The target is a YciI family protein from an unclassified Georgenia, and the sequence used here may be a single domain of it. Its site is a largely helical surface that mixes acidic side chains with alanine-rich patches and takes in a short loop.

Target sequence: MAMRVLLQYLAGEVPEAERADNVAALWAWVDDLAARPEHVLTVAVGEGVRVSADGVGPAAGSVFGVSVVDVADLDAATALVRDWPELAYGGAVDARPELVR

The binder is a 120-residue nanobody, starting from this sequence: QVQLQESGGGLVQPGGSLRLSCAASGSFVKILSSGWYRQTPGNQRELVATIYSGGRTNYADSLKGRFTISRENAENTVYLQMNSLKPEDTAIYYCKYLVLLSDRGPPPYWGQGTQVTVSS

Folding the sequences together gives this model.
Amino acid sequence: MAMRVLLQYLAGEVPEAERADNVAALWAWVDDLAARPEHVLTVAVGEGVRVSADGVGPAAGSVFGVSVVDVADLDAATALVRDWPELAYGGAVDARPELVR
Amino acid sequence: QVQLQESGGGLVQPGGSLRLSCAASGSFVKILSSGWYRQTPGNQRELVATIYSGGRTNYADSLKGRFTISRENAENTVYLQMNSLKPEDTAIYYCKYLVLLSDRGPPPYWGQGTQVTVSS
Repeated sequence: MAMRVLLQYLAGEVPEAERADNVAALWAWVDDLAARPEHVLTVAVGEGVRVSADGVGPAAGSVFGVSVVDVADLDAATALVRDWPELAYGGAVDARPELVR
Repeated sequence: QVQLQESGGGLVQPGGSLRLSCAASGSFVKILSSGWYRQTPGNQRELVATIYSGGRTNYADSLKGRFTISRENAENTVYLQMNSLKPEDTAIYYCKYLVLLSDRGPPPYWGQGTQVTVSS
């Protein structure tokens, strides 16, 4: 494997009536990803806090999970996430390669 | 584009059975999930059942094992077998497909709706 990539899952706007189905789809998708040899870890996250010079407040942004994968290149990383279910609702996945020291 | 063809609804007596079907056609790379929602007047549509590409299923808790979702991959068709029907199952049933297209991520596609009426 040539590179380590951080996948950041960005929330879309899921209608309330479809939320439970979407959550089930996301977990099924993560289970399938976790069965692949490229998979290193996945963490689903909730609402968070931001620490800044102004103190502690609510975290901004729409990240609700991350994965780390080992892949040949960014094209391989994008191929892994093309079918991520929340894309249907305007969500997104940012794929960012690890910087090597 | 993707087109959905629904069938199988109608009027049935309490305790009866119906089988809904929904066939997908058009240009897509793969089906990620397919399933059924239902809606009564004045309410939001609610999940009935979904089957995902890996074969996992999800059912609304309230259906208590009376409904079974299945699919036929060769014909891109999802089925909902509804047994032991009760008057409270009366609703419009909408099929929903999530598909991967060749040039964009998966959009949701909805059927036009199929009326199921269980006589009171």

All structures and binding effects described here are computed, and none has been measured. Residues are numbered sequentially along each chain, not by an antibody scheme.

On the target, one side of the site runs from Glu16 to Asp32 and the other from Arg82 to Tyr89. The nanobody meets the first with its framework and CDR2, the second with CDR1 and CDR3, and its Lys96 reaches both. Each mutant alters the running best, initially the starting nanobody, and is compared with it.

Mutating threonine 50 to tyrosine in CDR2 greatly reduces predicted binding. The binder's Thr50 lies against the target's Asp21 and hydrogen-bonds to it, whereas the mutant has no reliable placement on the target. Tyrosine keeps a hydroxyl but carries it much farther out, probably too far for this close contact.

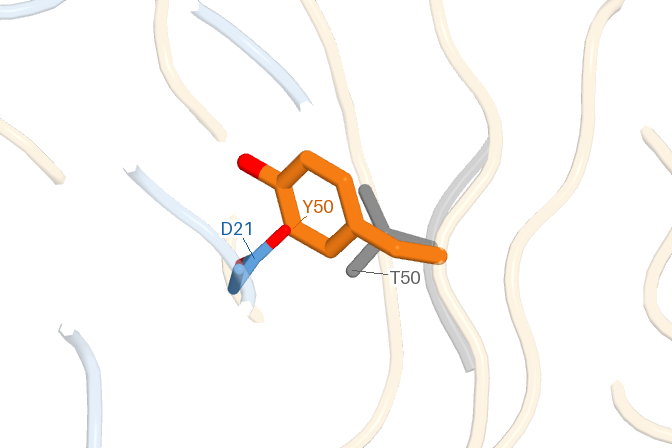
Threonine 50 to tyrosine, overlaid on the earlier pose beside the target's Asp21, with the old side chain gray, the new one orange and target residues blue. These views use one predicted model apiece and draw its polar contacts as dashes; the text goes by what most predictions agree on, which may be fewer bonds.

With arginine 56 to lysine, also in CDR2, predicted binding is essentially unchanged. Arginine forms salt bridges with the target's Asp31 and Asp32 and rests on Ala28 and Asp31. Lysine keeps only the contacts with Asp31, which suggests that a positive charge near that residue is enough. The running best retains arginine.

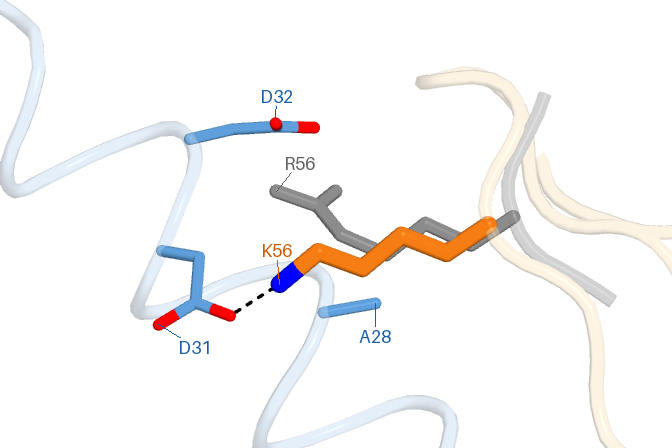
Arginine 56 to lysine, with the target's Ala28, Asp31 and Asp32.

Changing leucine 32 to tyrosine in CDR1 brings a large predicted loss. The leucine sits against the target's Asp83, and with tyrosine the complex cannot be modelled with confidence. A long, rigid ring may not fit beside this loop.

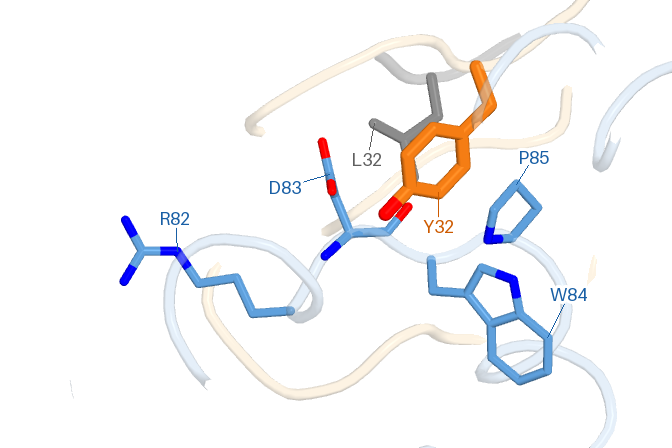
Leucine 32 to tyrosine, with the target's Arg82, Asp83, Trp84 and Pro85.

For tyrosine 52 to tryptophan in CDR2, the predicted effect is strongly negative. Tyrosine hydrogen-bonds to both the side chain and the backbone of the target's Asp21 while covering Ala24 and Ala25. The mutant's pose is uncertain, but tryptophan lacks the hydroxyl and may be too broad for this patch of helix.

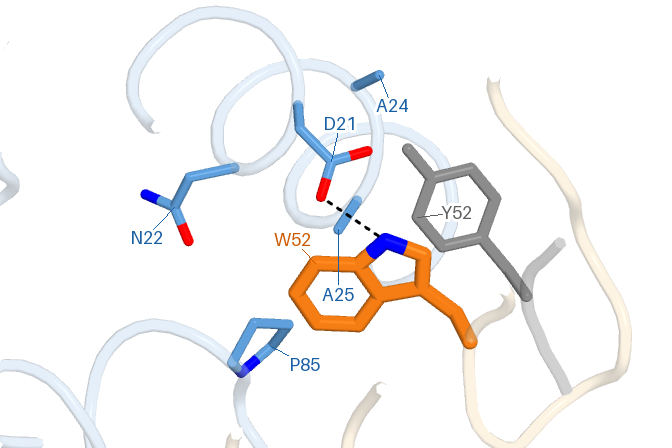
Tyrosine 52 to tryptophan, near the target's Asp21, Ala24 and Ala25.

Lysine 30 to histidine in CDR1 is expected to reduce affinity. The salt bridge to the target's Asp83 gives way to simple packing, as suits a shorter, mostly uncharged side chain. Elsewhere, the binder's Leu98 gains contact with the target's Tyr89, but its Tyr37 loses hold of the target's Asp21. The missing charge pair is a likely contributor to the loss.

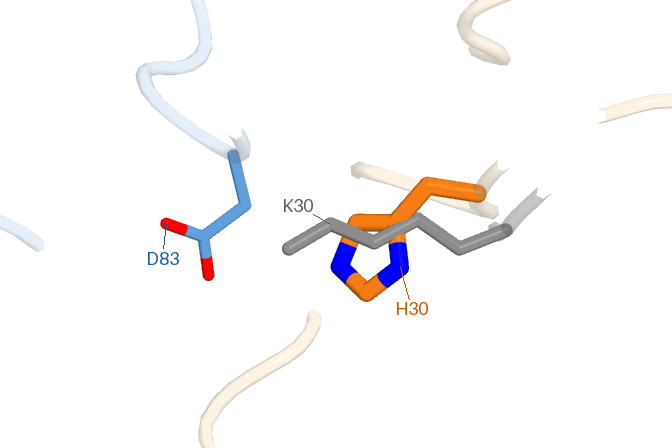
Lysine 30 to histidine beside the target's Asp83, with the old binder overlaid on the new pose.

One mutant combines threonine 50 to arginine, arginine 56 to serine, aspartate 103 to glycine and proline 108 to valine, and predicted affinity decreases sharply. No dependable pose emerges. The mutations replace the binder's partners for the target's Asp21, the Asp31 and Asp32 pair, and Tyr89, while the binder's Asp103 only grazed the target's Arg82. The loss cannot be assigned to any one of them.

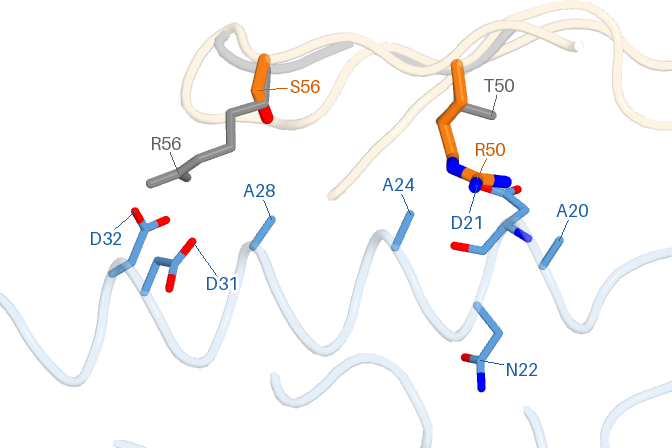
Arginine 56 to serine and threonine 50 to arginine, overlaid on the earlier pose near the target's Asp21, Ala28, Asp31 and Asp32.

Arginine 56 to tyrosine reduces predicted binding by a wide margin and leaves the nanobody's position unresolved. A neutral ring cannot make arginine's salt bridges to the target's Asp31 and Asp32. Since lysine is tolerated here, positive charge on a flexible chain seems to be what counts.

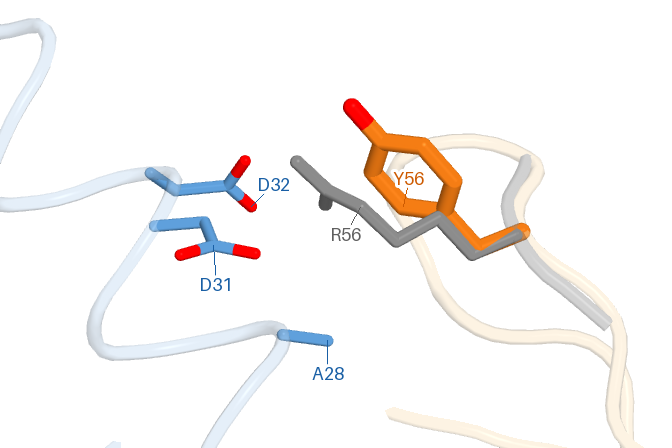
Arginine 56 to tyrosine, overlaid on the earlier pose by the target's Ala28, Asp31 and Asp32.

With leucine 100 to phenylalanine in CDR3, predicted binding is improved. Leucine touches only the target's Arg82, while phenylalanine extends across Asp83 as well. A flat ring is well suited to lying along an arginine side chain, and the wider coverage plausibly explains the gain. This mutant becomes the running best.

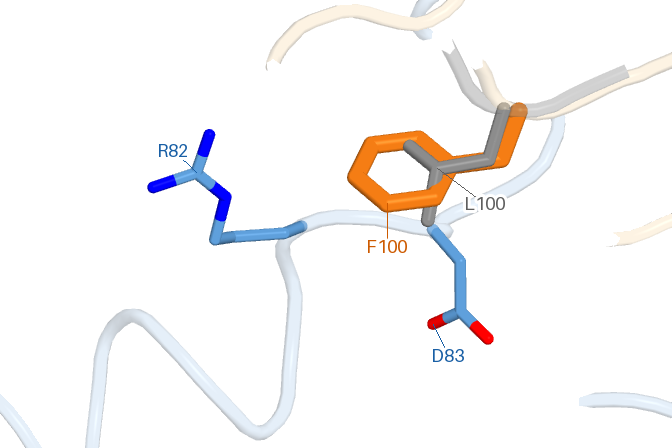
Leucine 100 to phenylalanine, with the target's Arg82 and Asp83.

Tyrosine 52 to phenylalanine gives a large predicted loss, with no trustworthy model of the complex. The mutation removes only the hydroxyl that hydrogen-bonds to the target's Asp21. In this sequence, at least, that group appears to help hold the nanobody in place.

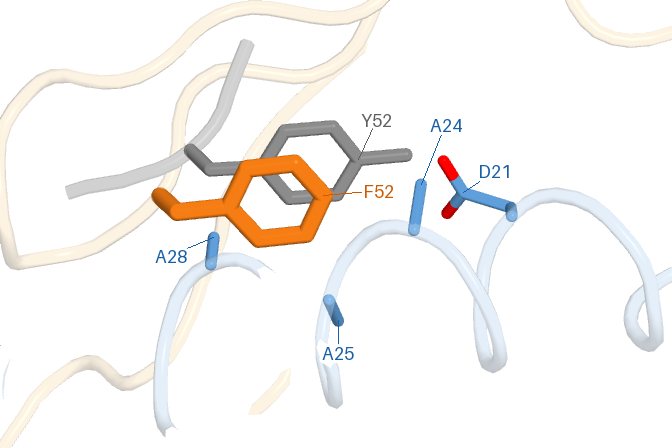
Tyrosine 52 to phenylalanine, with the target's Asp21, Ala24, Ala25 and Ala28.

Together, threonine 50 to valine, tyrosine 52 to threonine, arginine 56 to histidine and proline 108 to leucine have a strongly negative predicted effect. The binding mode becomes uncertain. The CDR2 mutations take away the original hydrogen-bonding groups for the target's Asp21, the ring over Ala24 and Ala25, and the charge facing Asp31, while the CDR3 mutation alters the contact with Tyr89. Any of these could contribute.

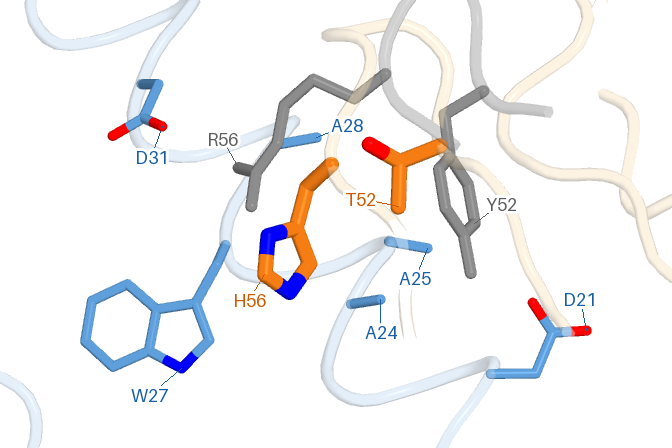
Tyrosine 52 to threonine and arginine 56 to histidine, near the target's Asp21, Ala24, Ala25 and Asp31.

Predicted affinity decreases steeply for the combination of leucine 32 to asparagine, leucine 98 to tyrosine, proline 106 to phenylalanine and proline 107 to tyrosine. In the running best, the leucines rest on the target's Asp83 and Pro85 respectively, and both prolines just brush Ala88. The mutant finds no settled pose. Crowding by the new CDR3 rings and the loss of a nonpolar CDR1 contact are both possible causes.

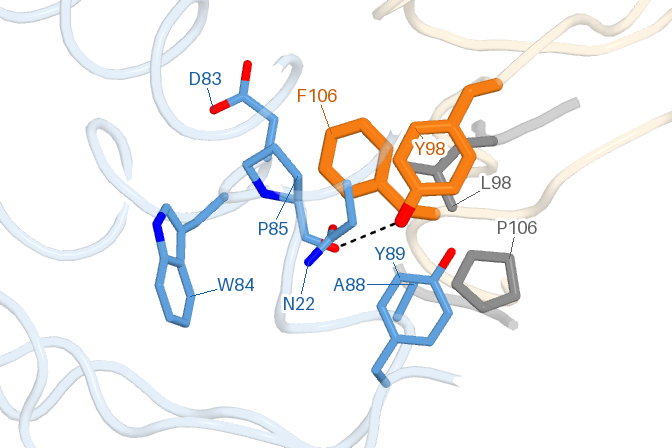
Leucine 98 to tyrosine and proline 106 to phenylalanine, near the target's Asp83, Pro85, Ala88 and Tyr89.

Leucine 32 to phenylalanine is expected to reduce affinity greatly. As with tyrosine, replacing the leucine next to the target's Asp83 leaves the complex poorly defined. Phenylalanine has no hydroxyl, so the ring itself is the likely problem in both mutants.

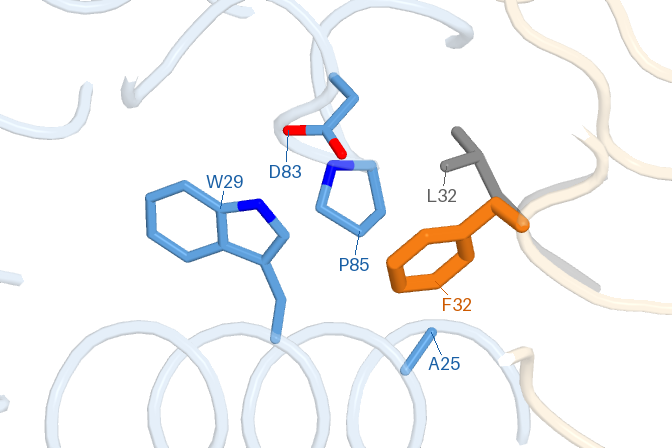
Leucine 32 to phenylalanine, among the target's Ala25, Trp29, Asp83 and Pro85.

Pairing leucine 98 to phenylalanine with aspartate 103 to asparagine in CDR3 produces a large predicted loss and no convincing pose. The binder's Leu98 lies on the target's Pro85, while its Asp103 has no lasting contact. That makes the ring at 98 the likelier cause, although neither mutation is tested alone.

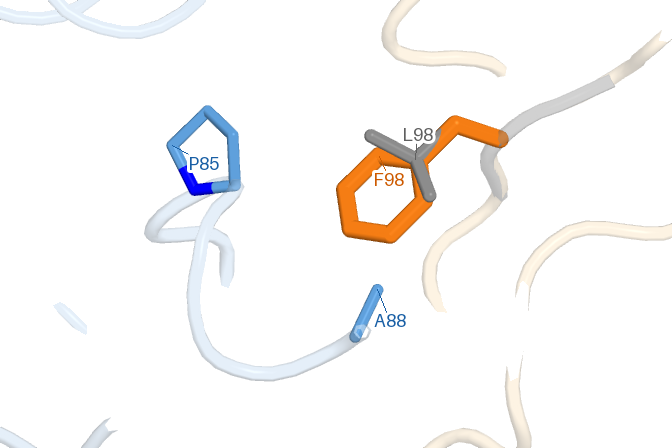
Leucine 98 to phenylalanine, overlaid on the earlier pose by the target's Pro85 and Ala88.

When tyrosine 52 to phenylalanine is combined with proline 106 to methionine, proline 107 to lysine and proline 108 to valine, predicted affinity increases. The binder's Phe52 gives up the hydrogen bonds to the target's Asp21 but stays on Ala24 and Ala25. Where proline hardly reached the target's Ala88, the flexible Met106 spreads over Asp83, Leu87 and Ala88. The binder's Lys107 remains at the fringe of that alanine, and its Val108 keeps the contact with the target's Tyr89.

Because phenylalanine at 52 alone is a large predicted loss, the CDR3 mutations appear to compensate for it. Methionine's added packing is the most visible explanation, though it is not isolated. All four mutations pass into the running best.

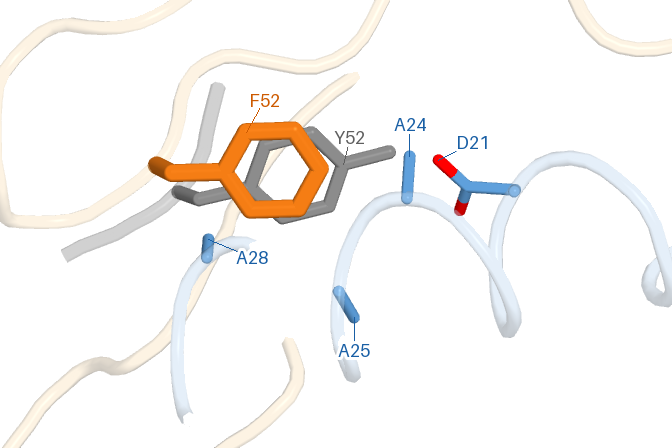
Tyrosine 52 to phenylalanine in the combined mutant, with the target's Asp21, Ala24, Ala25 and Ala28.

Glycine 105 to proline in CDR3 has a strongly negative predicted effect. Glycine makes no consistent contact, and proline only skims the target's Leu87, so the contacts do not explain the result. Proline may forbid a backbone shape that the loop needs.

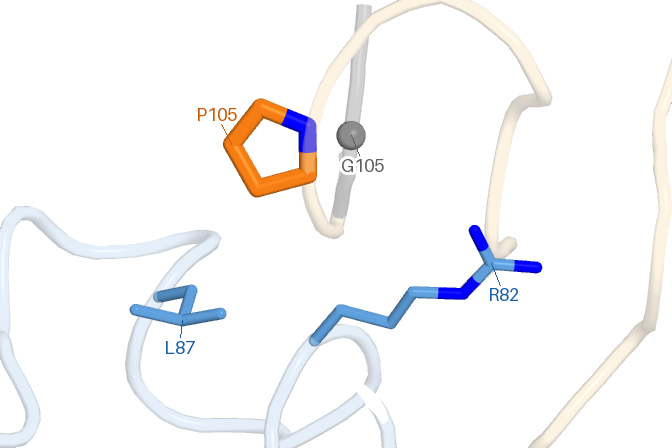
Glycine 105 to proline, with the target's Arg82 and Leu87.

Serine 33 to glycine in CDR1, together with serine 102 to glutamate in CDR3, is expected to enhance affinity. Position 33 has no stable contact before or after, and the binder's Glu102 only just reaches the target's Arg82, although their charges are complementary. Elsewhere, the binder's Arg56 gains packing on the target's Asp31, and the target's Asp21 trades a salt bridge with the binder's Lys96 for a hydrogen bond with its Asn58. These shifts do not clearly account for the gain or single out either mutation. The running best takes both.

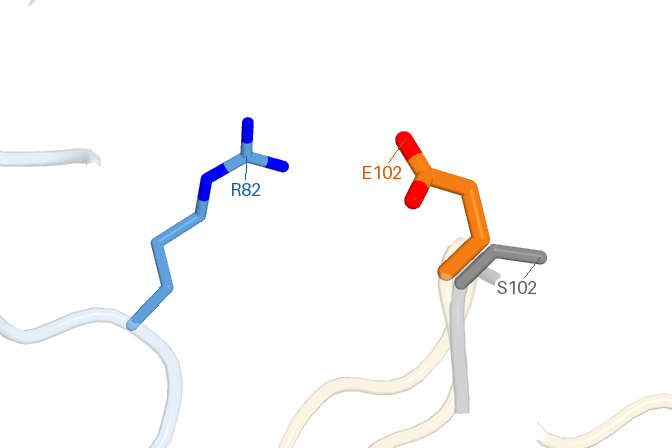
Serine 102 to glutamate, beside the target's Arg82.

Phenylalanine 52 to tryptophan with asparagine 58 to histidine, both in CDR2, greatly reduces predicted binding. The larger ring stays on the target's Ala24 and Ala25 but leaves Ala28 for Asp21. Histidine loses asparagine's hydrogen bond to the target's Asp21 and its contact with Ala24, and only grazes Ala20. The binder's Lys96 regains its salt bridge to the target's Asp21, but its Leu47 and Arg56 lose packing. The result fits the earlier predicted loss with tryptophan, though histidine may share responsibility.

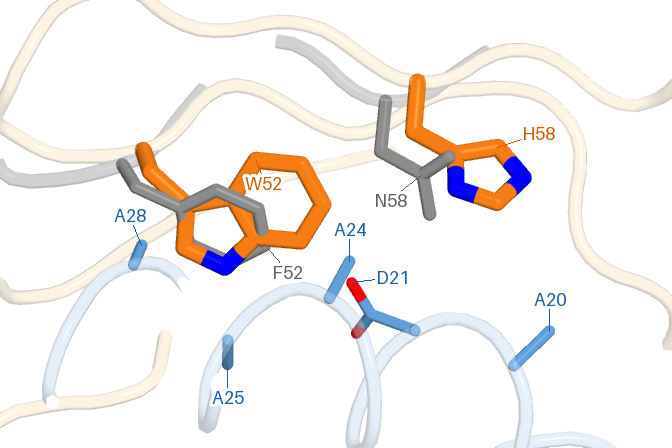
Phenylalanine 52 to tryptophan and asparagine 58 to histidine, near the target's Ala20, Asp21, Ala24, Ala25 and Ala28.

Leucine 32 to proline with serine 53 to asparagine gives a predicted loss. The leucine by now rests on the target's Asp83 and Pro85, and proline holds neither. In CDR2, asparagine drops serine's faint contact with the target's Asp32. The binder's Lys30, Tyr37 and Lys96 gain contacts, while its Arg56 loses packing and its Asn58 loses a hydrogen bond. Removing the leucine plausibly matters most, but the mutations are not separated.

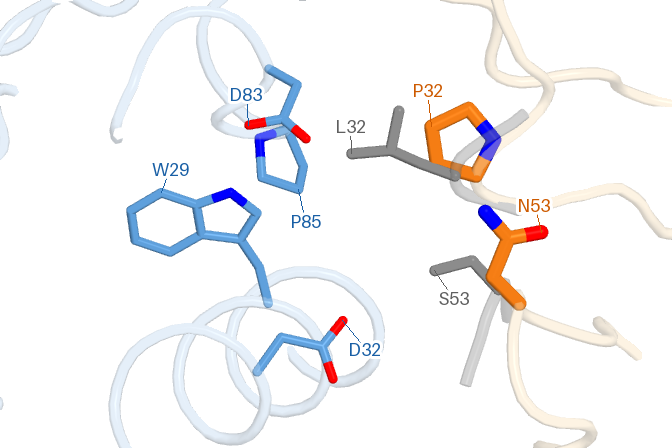
Leucine 32 to proline and serine 53 to asparagine, with the target's Trp29, Asp32, Asp83 and Pro85.

The best design overall is the mutant that introduces Gly33 and Glu102, and it also carries Phe52, Phe100, Met106, Lys107 and Val108. Its predicted binding is greatly improved over the start, and its interface is modelled with confidence.

Final sequence: QVQLQESGGGLVQPGGSLRLSCAASGSFVKILGSGWYRQTPGNQRELVATIFSGGRTNYADSLKGRFTISRENAENTVYLQMNSLKPEDTAIYYCKYLVFLEDRGMKVYWGQGTQVTVSS

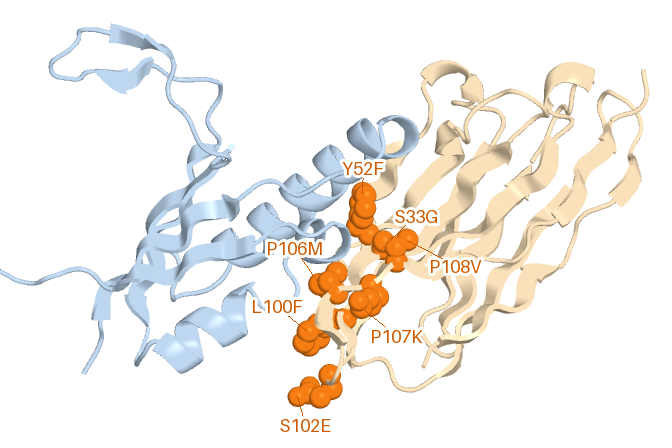
The whole final complex, with the target pale blue, the binder pale orange and the side chains that differ from the start as orange spheres.

The predictions favor a binder that meets this target's acidic residues with positive charges and hydrogen-bond donors. Lysine at binder position 30 pairs with the target's Asp83, and arginine or lysine at 56 with Asp31. The binder's Tyr37, Thr50 and Asn58 hydrogen-bond to the target's Asp21, and its Lys96 links Glu18 and Tyr89, although of these four only Thr50 is mutated alone.

For packing, the predictions favor leucines at binder positions 32 and 98 around the target's Pro85, phenylalanine at 100 over Arg82 and Asp83, and a single aromatic ring at 52 on the helical alanines. That ring should be tyrosine unless CDR3 also carries the Met106, Lys107 and Val108 set, with which phenylalanine is tolerated. They disfavor rings at 32 and probably 98, tyrosine at 50, tryptophan at 52, proline at 105, and giving up the positive charge at 30 or 56.